Side-chain variants of a minibinder against a bacterial GIY-YIG domain-containing protein

A leucine at the start of a helix stood out in the binding site of the target, a bacterial GIY-YIG domain-containing protein. It offered a hydrophobic foothold on a surface otherwise rich in arginine and lysine. Variants of a 70-residue minibinder were ranked against this site, each compared with the best design up to that step, called the reference. All structures and binding effects came from evaluating computer-built interfaces, and none was measured.

Target sequence: MVYVYILRSSKNGSYYIGCTNSVEKRIIQHNSDRVRSTRAGKPWILLHTEEYSTLAMARRRETQIKRWKSRAAIERLIKKS

Starting binder sequence: MTANEAFDILQDAEDNMTPEEMVVFLRDFAAQLAREGASPAVRQLIREFLETADLYERFYGEYAKPYFLQ

Computed backbone of the complex, before any changes:
């Protein structure tokens, strides 16, 4: 299973959207110094996950969410989860 | 190479690459796996990498990854 996830930065309120095979392990990585693009926004809080059977399916969803370029749309998605 | 190992390699690359670099990486990595005599599980992963690269290429011209919303 591959998961699409959405994090929110406790520091600045930014959202991060990604894919992973292990949400628990990935959150720990984002909250360490291991992920360059997200280290400045630590700590990150997990607000949303979606489960997919393949990487390609998860990537299509991740891309779809990113294309919204809309904080409000992301917040509506999180509220419904 | 297992599917989990390939996913870990992909994730490490993604953490450190621009979308443009990711397209090149995904296509090169898929080609390398294909040359090594891919098992059925690895063949599926090759297809997923190539499909992902196509999505990045199509999406890159409109939106860059990663993108943080404020």
């Amino acid at each position: 299973m591959v998961y699409v996830y959405i994090l929110r930065s406790s520091k600045n309120g930014s959202y991060y959207i990604g894919c992973t095979n292990s949400v628990e392990k990935r959150i720990i990585q984002h909250n360490s110094d291991r992920v360059r693009s997200t280290r400045a926004g630590k700590p990150w809080i997990l607000l949303h996950t979606e489960e997919y059977s393949t990487l390609a399916m998860a990537r299509r969803r991740e891309t779809q969410i990113k294309r919204w370029k809309s904080r409000a749309a992301i917040e509506r998605l999180i509220k419904k989860s | 190479m297992t599917a989990n190992e390939a996913f870990d390699i992909l994730q490490d690359a993604e953490d450190n690459m621009t979308p443009e670099e990711m397209v090149v990486f995904l296509r090169d990595f898929a080609a390398q796996l294909a040359r090594e005599g891919a098992s059925p599980a690895v063949r599926q992963l090759i297809r997923e990498f190539l499909e992902t690269a196509d999505l990045y290429e199509r999406f890159y011209g409109e939106y860059a990854k990663p993108y943080f919303l404020q």

In the starting model, that leucine, target Leu55, met binder Phe7 from helix 1 and Glu48 from helix 3. Acidic residues on these helices paired with target Arg26, Arg34, Arg59 and Arg60, while the binder's C-terminal loop lay against the target strand around Tyr15.

The first step was Gln11Asp in binder helix 1. The glutamine had hydrogen-bonded to target Thr20 and the backbone of Cys19, and rested against Arg26. Predicted binding was essentially unchanged, and the starting design remained the reference. Aspartate kept only the Arg26 contact, suggesting that the hydrogen bonds were worth little or that a negative charge near the arginine made up for them.

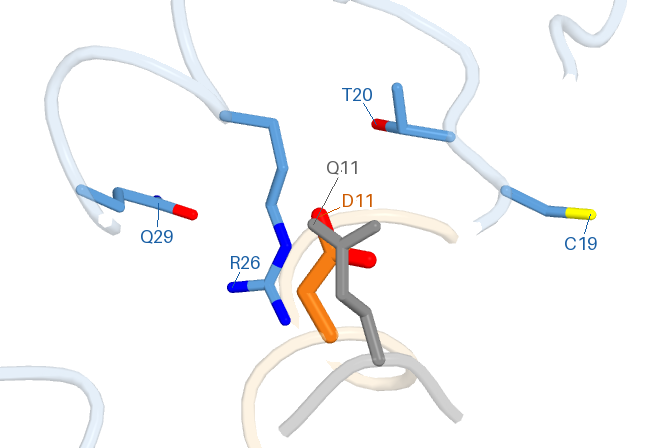
Binder Gln11Asp, with the old side chain in gray, the new one in orange, and target Cys19, Thr20, Arg26 and Gln29 in blue. In every panel, a dashed line is a polar contact in that particular model; some don't hold up in repeat predictions, and the text doesn't count them.

Glu48Asp shortened a binder side chain in helix 3 that had touched target Leu55 and hydrogen-bonded to its backbone. The variant came out ahead in the prediction and became the reference. Aspartate lay against target Leu55 and Ala56 and bonded to the Ala56 backbone. Backbone amides at the start of a helix suit a carboxylate, and the shorter side chain may have fitted them more neatly. Distant shifts could also have mattered: binder Tyr63 gained a hydrogen bond to target Thr63, while binder Phe68 left target Tyr16, Thr38 and Trp44.

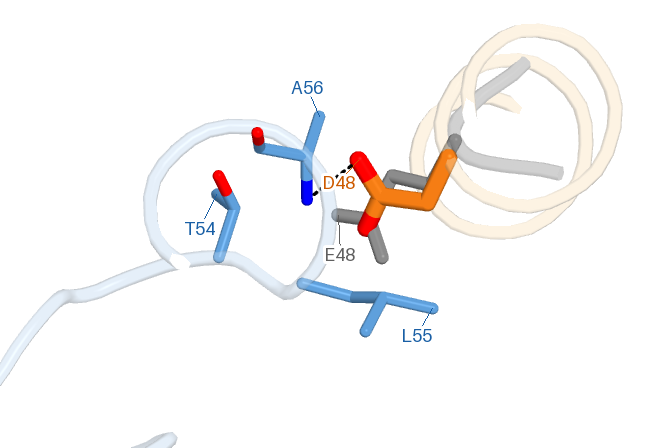
Binder Glu48Asp beside target Thr54, Leu55 and Ala56.

Phe7Tyr added a hydroxyl to the binder ring in helix 1 that sat against target Val2, Asn21 and Leu55. The calculation showed no clear preference, and phenylalanine was retained. Tyrosine met the same residues, and its hydroxyl apparently found no useful partner.

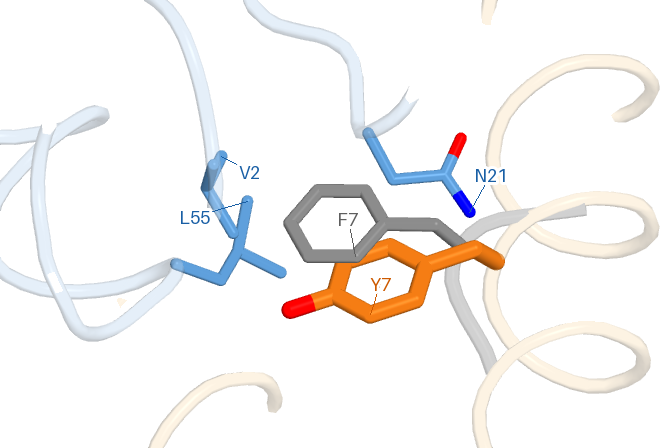
Binder Phe7Tyr with target Val2, Asn21 and Leu55.

Asp48His replaced the binder carboxylate that lay against target Leu55 and Ala56 and bonded to the Ala56 backbone. It was predicted to weaken binding, so Asp48 stayed. The variant could not be placed reliably on the target, leaving its contacts unknown. A bulkier, largely neutral ring would plausibly suit the start of the target helix less well than a small acid.

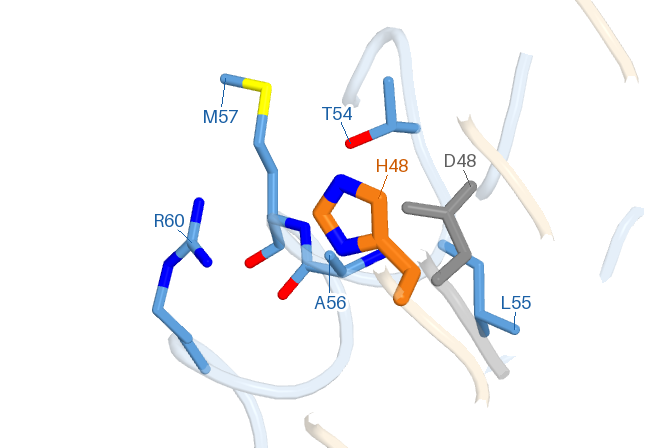
Binder Asp48His, laid onto the reference pose, with target Thr54, Leu55, Ala56, Met57 and Arg60.

Gly61Lys altered a position in binder helix 4 that had no persistent contact with the target. The result was a large predicted gain, making Glu48Asp+Gly61Lys the reference. Lysine made no lasting contact either, although binder Phe68 acquired a backbone hydrogen bond to target Ser14. The contacts did not account for so large an effect. Lysine favors a helix more than glycine does, so it may have steadied helix 4 and the loop beyond.

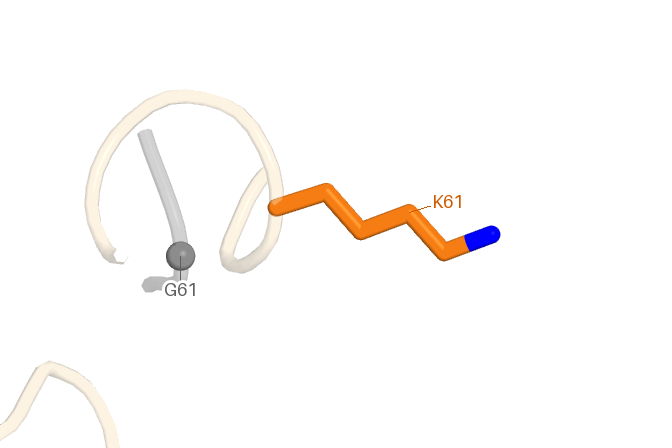
Binder Gly61Lys, with no target residue near enough to be drawn.

Tyr63Phe removed the hydroxyl from a binder residue in helix 4 that had touched target Glu62 and hydrogen-bonded to target Thr63. The calculation disfavored it, and it was dropped. Phenylalanine leaned on Thr63 without the bond. Binder Tyr67 also moved from target Tyr16 toward Ile17, Lys66 and Lys69, and binder Phe68 lost its backbone bonds to target Ser14 and Tyr15. The hydroxyl probably helped to position this whole segment.

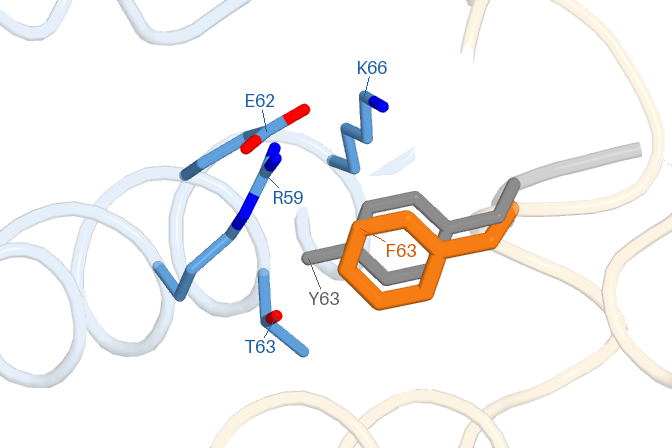
Binder Tyr63Phe among target Arg59, Glu62, Thr63 and Lys66.

Phe7His put a smaller, more polar ring where the binder's phenylalanine now contacted target Val2, Thr20, Asn21 and Leu55. The variant came out about level in the prediction and was not adopted. Histidine kept all but the Thr20 contact. Nearby changes may have balanced out: binder Asn4 bonded to target Asn21, and binder Leu10 closed on target Leu55 as binder Phe49 left it.

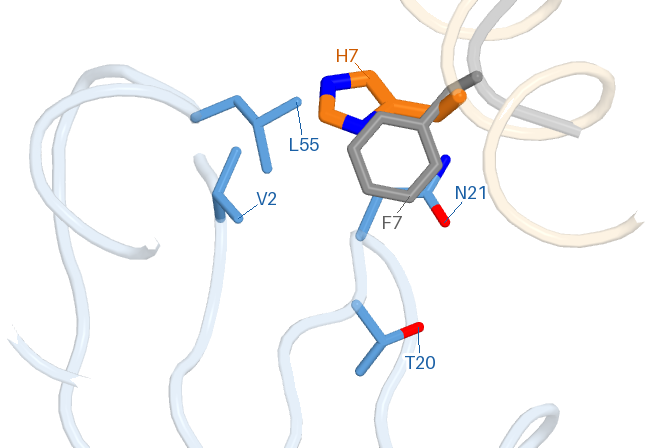
Binder Phe7His with target Val2, Thr20, Asn21 and Leu55.

Gln11Arg exchanged the binder glutamine, still bonded to target Cys19 and Thr20 and resting on Arg26, for a long cationic side chain. This variant was predicted to bind far worse and was set aside. Modelling gave no dependable bound arrangement. Since aspartate had lost the hydrogen bonds without penalty, the likelier cause was crowding or repulsion near target Lys25 and Arg26.

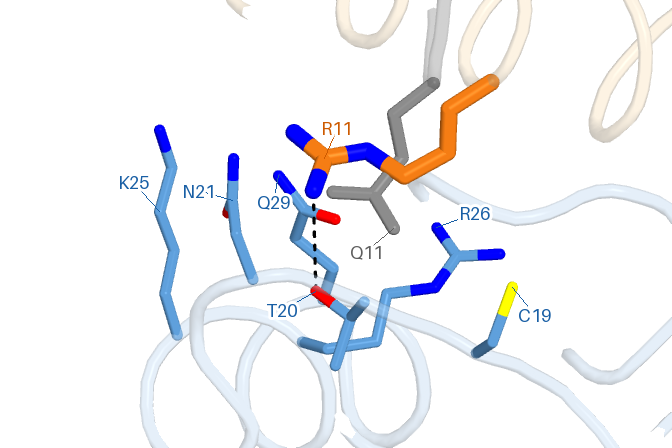
Binder Gln11Arg near target Cys19, Thr20, Asn21, Lys25, Arg26 and Gln29.

Phe59Met changed a binder loop residue whose ring had lain against target Thr63 and Arg67. A large predicted loss followed, and the reference stood. Methionine reached the same residues, but binder Glu62 lost contact with target Lys66 and Arg67, and binder Tyr63 lost its bond to target Thr63. The rigid, flat ring may have braced the neighboring helix in a way that a flexible chain could not.

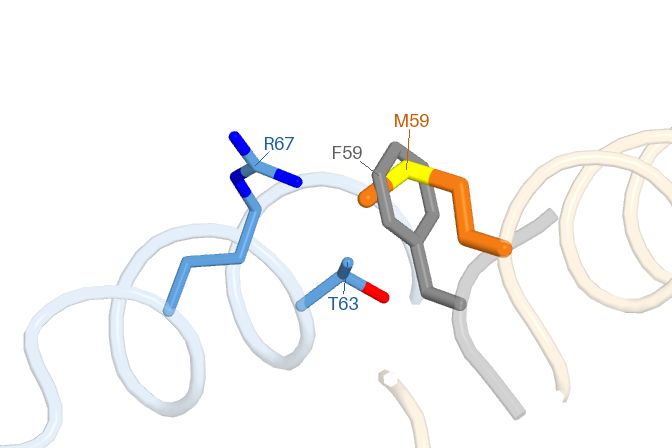
Binder Phe59Met beside target Thr63 and Arg67.

Glu51Gln neutralized a binder residue in helix 3 that had touched target Ala56 and formed a salt bridge with Arg60. It came out behind in the prediction and was not kept. Glutamine held the Ala56 contact but lost the bridge, and binder Leu55 also parted from target Arg60. The missing charge was the simplest explanation, although binder Tyr67 again shifted away from target Tyr16.

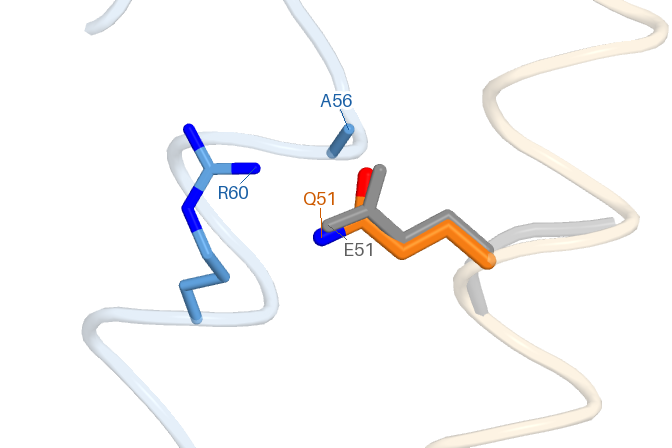
Binder Glu51Gln with target Ala56 and Arg60.

Leu10Met involved a binder residue in helix 1 that only grazed target Leu55 and Arg59. The mutation was predicted to strengthen binding greatly, and Leu10Met+Glu48Asp+Gly61Lys became the reference. Methionine remained just as marginal to the interface, but binder Leu45 now met target Leu55 and binder Glu62 reached target Lys69. Its own contacts did not explain the gain. The unbranched chain may have let the binder's helices settle into a better fit.

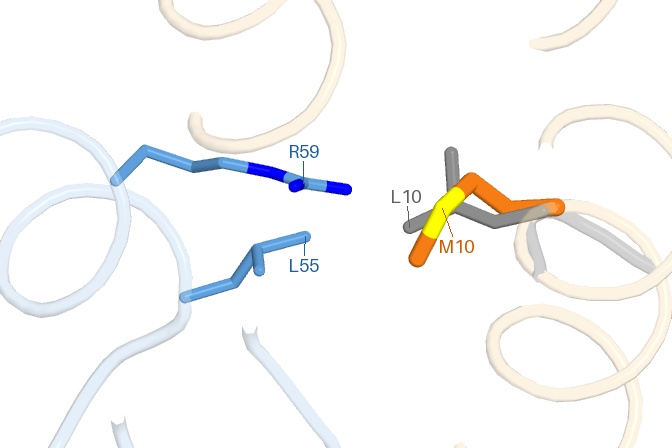
Binder Leu10Met near target Leu55 and Arg59.

Tyr67Phe took the hydroxyl from a ring in the binder's C-terminal loop that had rested on target Ser14 and Trp44. The prediction hardly moved, and tyrosine stayed. Phenylalanine lay instead against target Ile17, Lys66 and Ile74, which suggested that the loop had alternative placements of similar value.

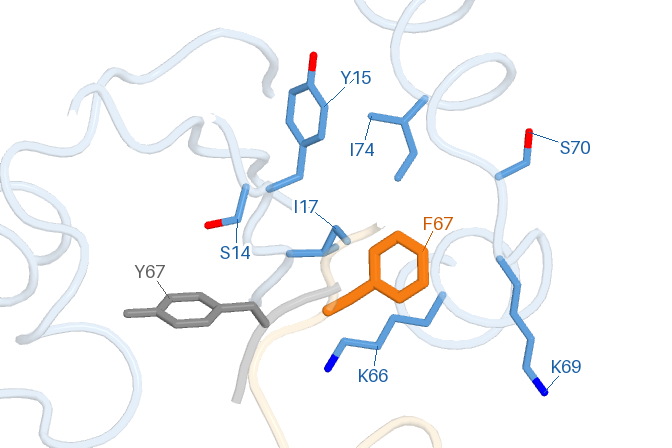
Binder Tyr67Phe with target Ser14, Tyr15, Ile17, Lys66, Lys69, Ser70 and Ile74.

Phe68Tyr made the opposite exchange at the next binder position, where phenylalanine had nestled against target Ile17, Lys66 and Ile74 and paired backbone to backbone with Tyr15. Neither a gain nor a loss was predicted, leaving the reference in place. Tyrosine kept the side-chain contacts and bonded to the target Lys66 backbone in place of Tyr15, apparently an even trade.

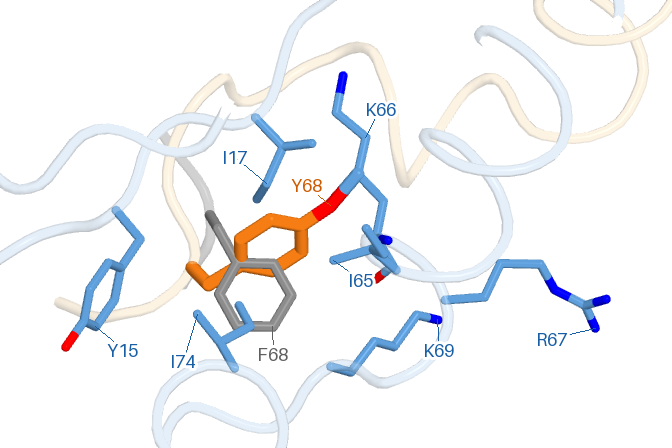
Binder Phe68Tyr among target Tyr15, Ile17, Ile65, Lys66, Arg67, Lys69 and Ile74.

Asp12Gln removed a charge in binder helix 1 that had formed a salt bridge with target Arg34. The variant was predicted to bind about as well as the reference and was not carried forward. Glutamine only brushed the arginine. This bridge, made to a target loop and possibly well solvated, seemed to matter less than the one to target Arg60.

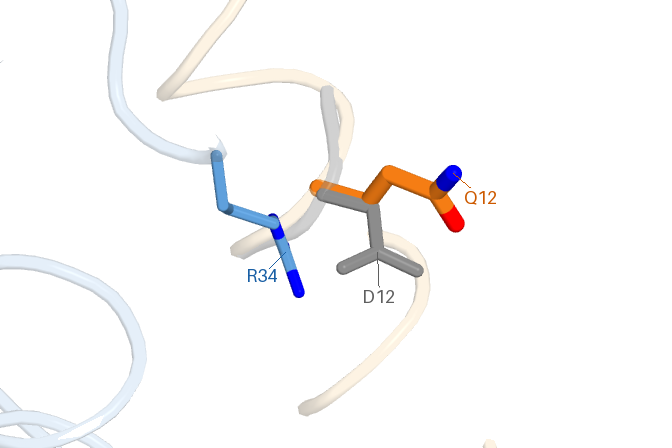
Binder Asp12Gln beside target Arg34.

Tyr56Trp enlarged a binder ring in helix 3 that had scarcely reached target Arg59. The calculation rated the two designs alike, so tyrosine was kept. Tryptophan made fuller contact with Arg59, but binder Glu14 came close to the like-charged target Glu62, and the binder's own Glu62 withdrew from target Lys66 and Arg67. These costs may have cancelled the added packing.

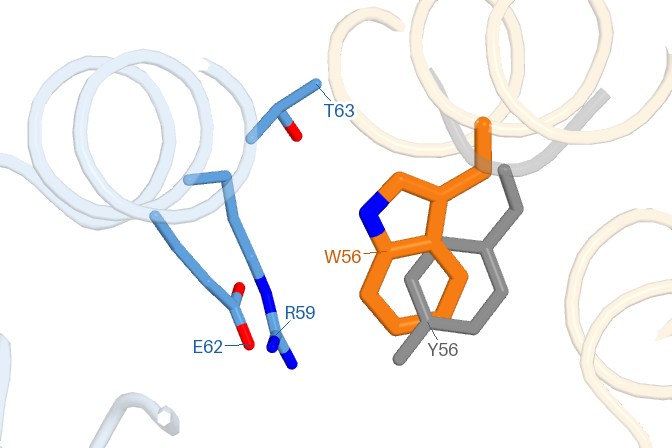
Binder Tyr56Trp with target Arg59, Glu62 and Thr63.

Gln11Met substituted a nonpolar chain of similar length for the binder glutamine that bonded to target Cys19 and Thr20 and lay against Arg26. Predicted binding held steady, and the reference was unchanged. Methionine touched Thr20 and Arg26 without hydrogen bonding, again implying that those bonds were replaceable.

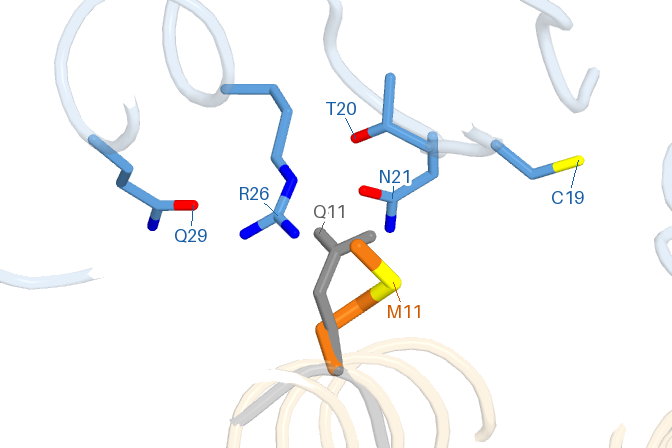
Binder Gln11Met near target Cys19, Thr20, Asn21, Arg26 and Gln29.

The best design of the series was Leu10Met+Glu48Asp+Gly61Lys. It was predicted to bind far better than the start, and its interface was modelled with confidence.

Final binder sequence: MTANEAFDIMQDAEDNMTPEEMVVFLRDFAAQLAREGASPAVRQLIRDFLETADLYERFYKEYAKPYFLQ

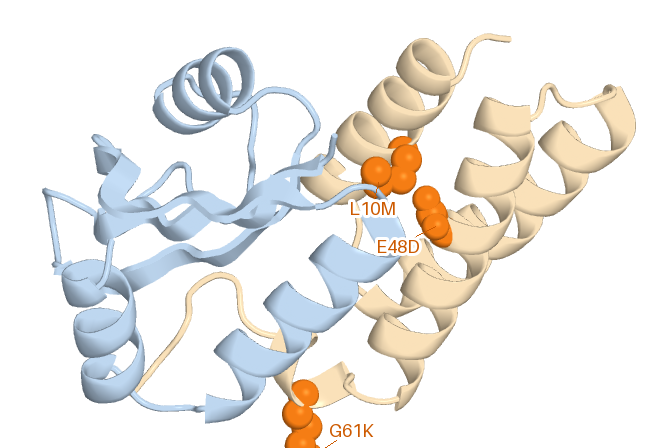
The whole final complex, with the target in pale blue, the binder in pale orange, and the side chains of Leu10Met+Glu48Asp+Gly61Lys as orange spheres.

Overall, the predictions favored a binder that presented acidic and aromatic side chains to the target helix running from Leu55 to Arg67. Binder position 48 did best with a short aspartate at the start of that helix, and position 51 with a glutamate paired to target Arg60. Farther along, the calculation preferred phenylalanine at binder position 59, against target Thr63 and Arg67, and tyrosine at position 63, with its hydroxyl bonded to Thr63. The largest predicted gains came from binder Met10 and Lys61, which had little or no target contact and probably acted through the binder's own shape.

Other binder positions were more permissive. Positions 7, 56, 67 and 68 accepted the alternative aromatic rings tried, position 12 did without its charge, and position 11 took glutamine, aspartate or methionine. The predictions argued against arginine at position 11, beside the target's own positive charges, and against histidine at 48, a neutral amide at 51, methionine at 59 and removal of the hydroxyl at 63.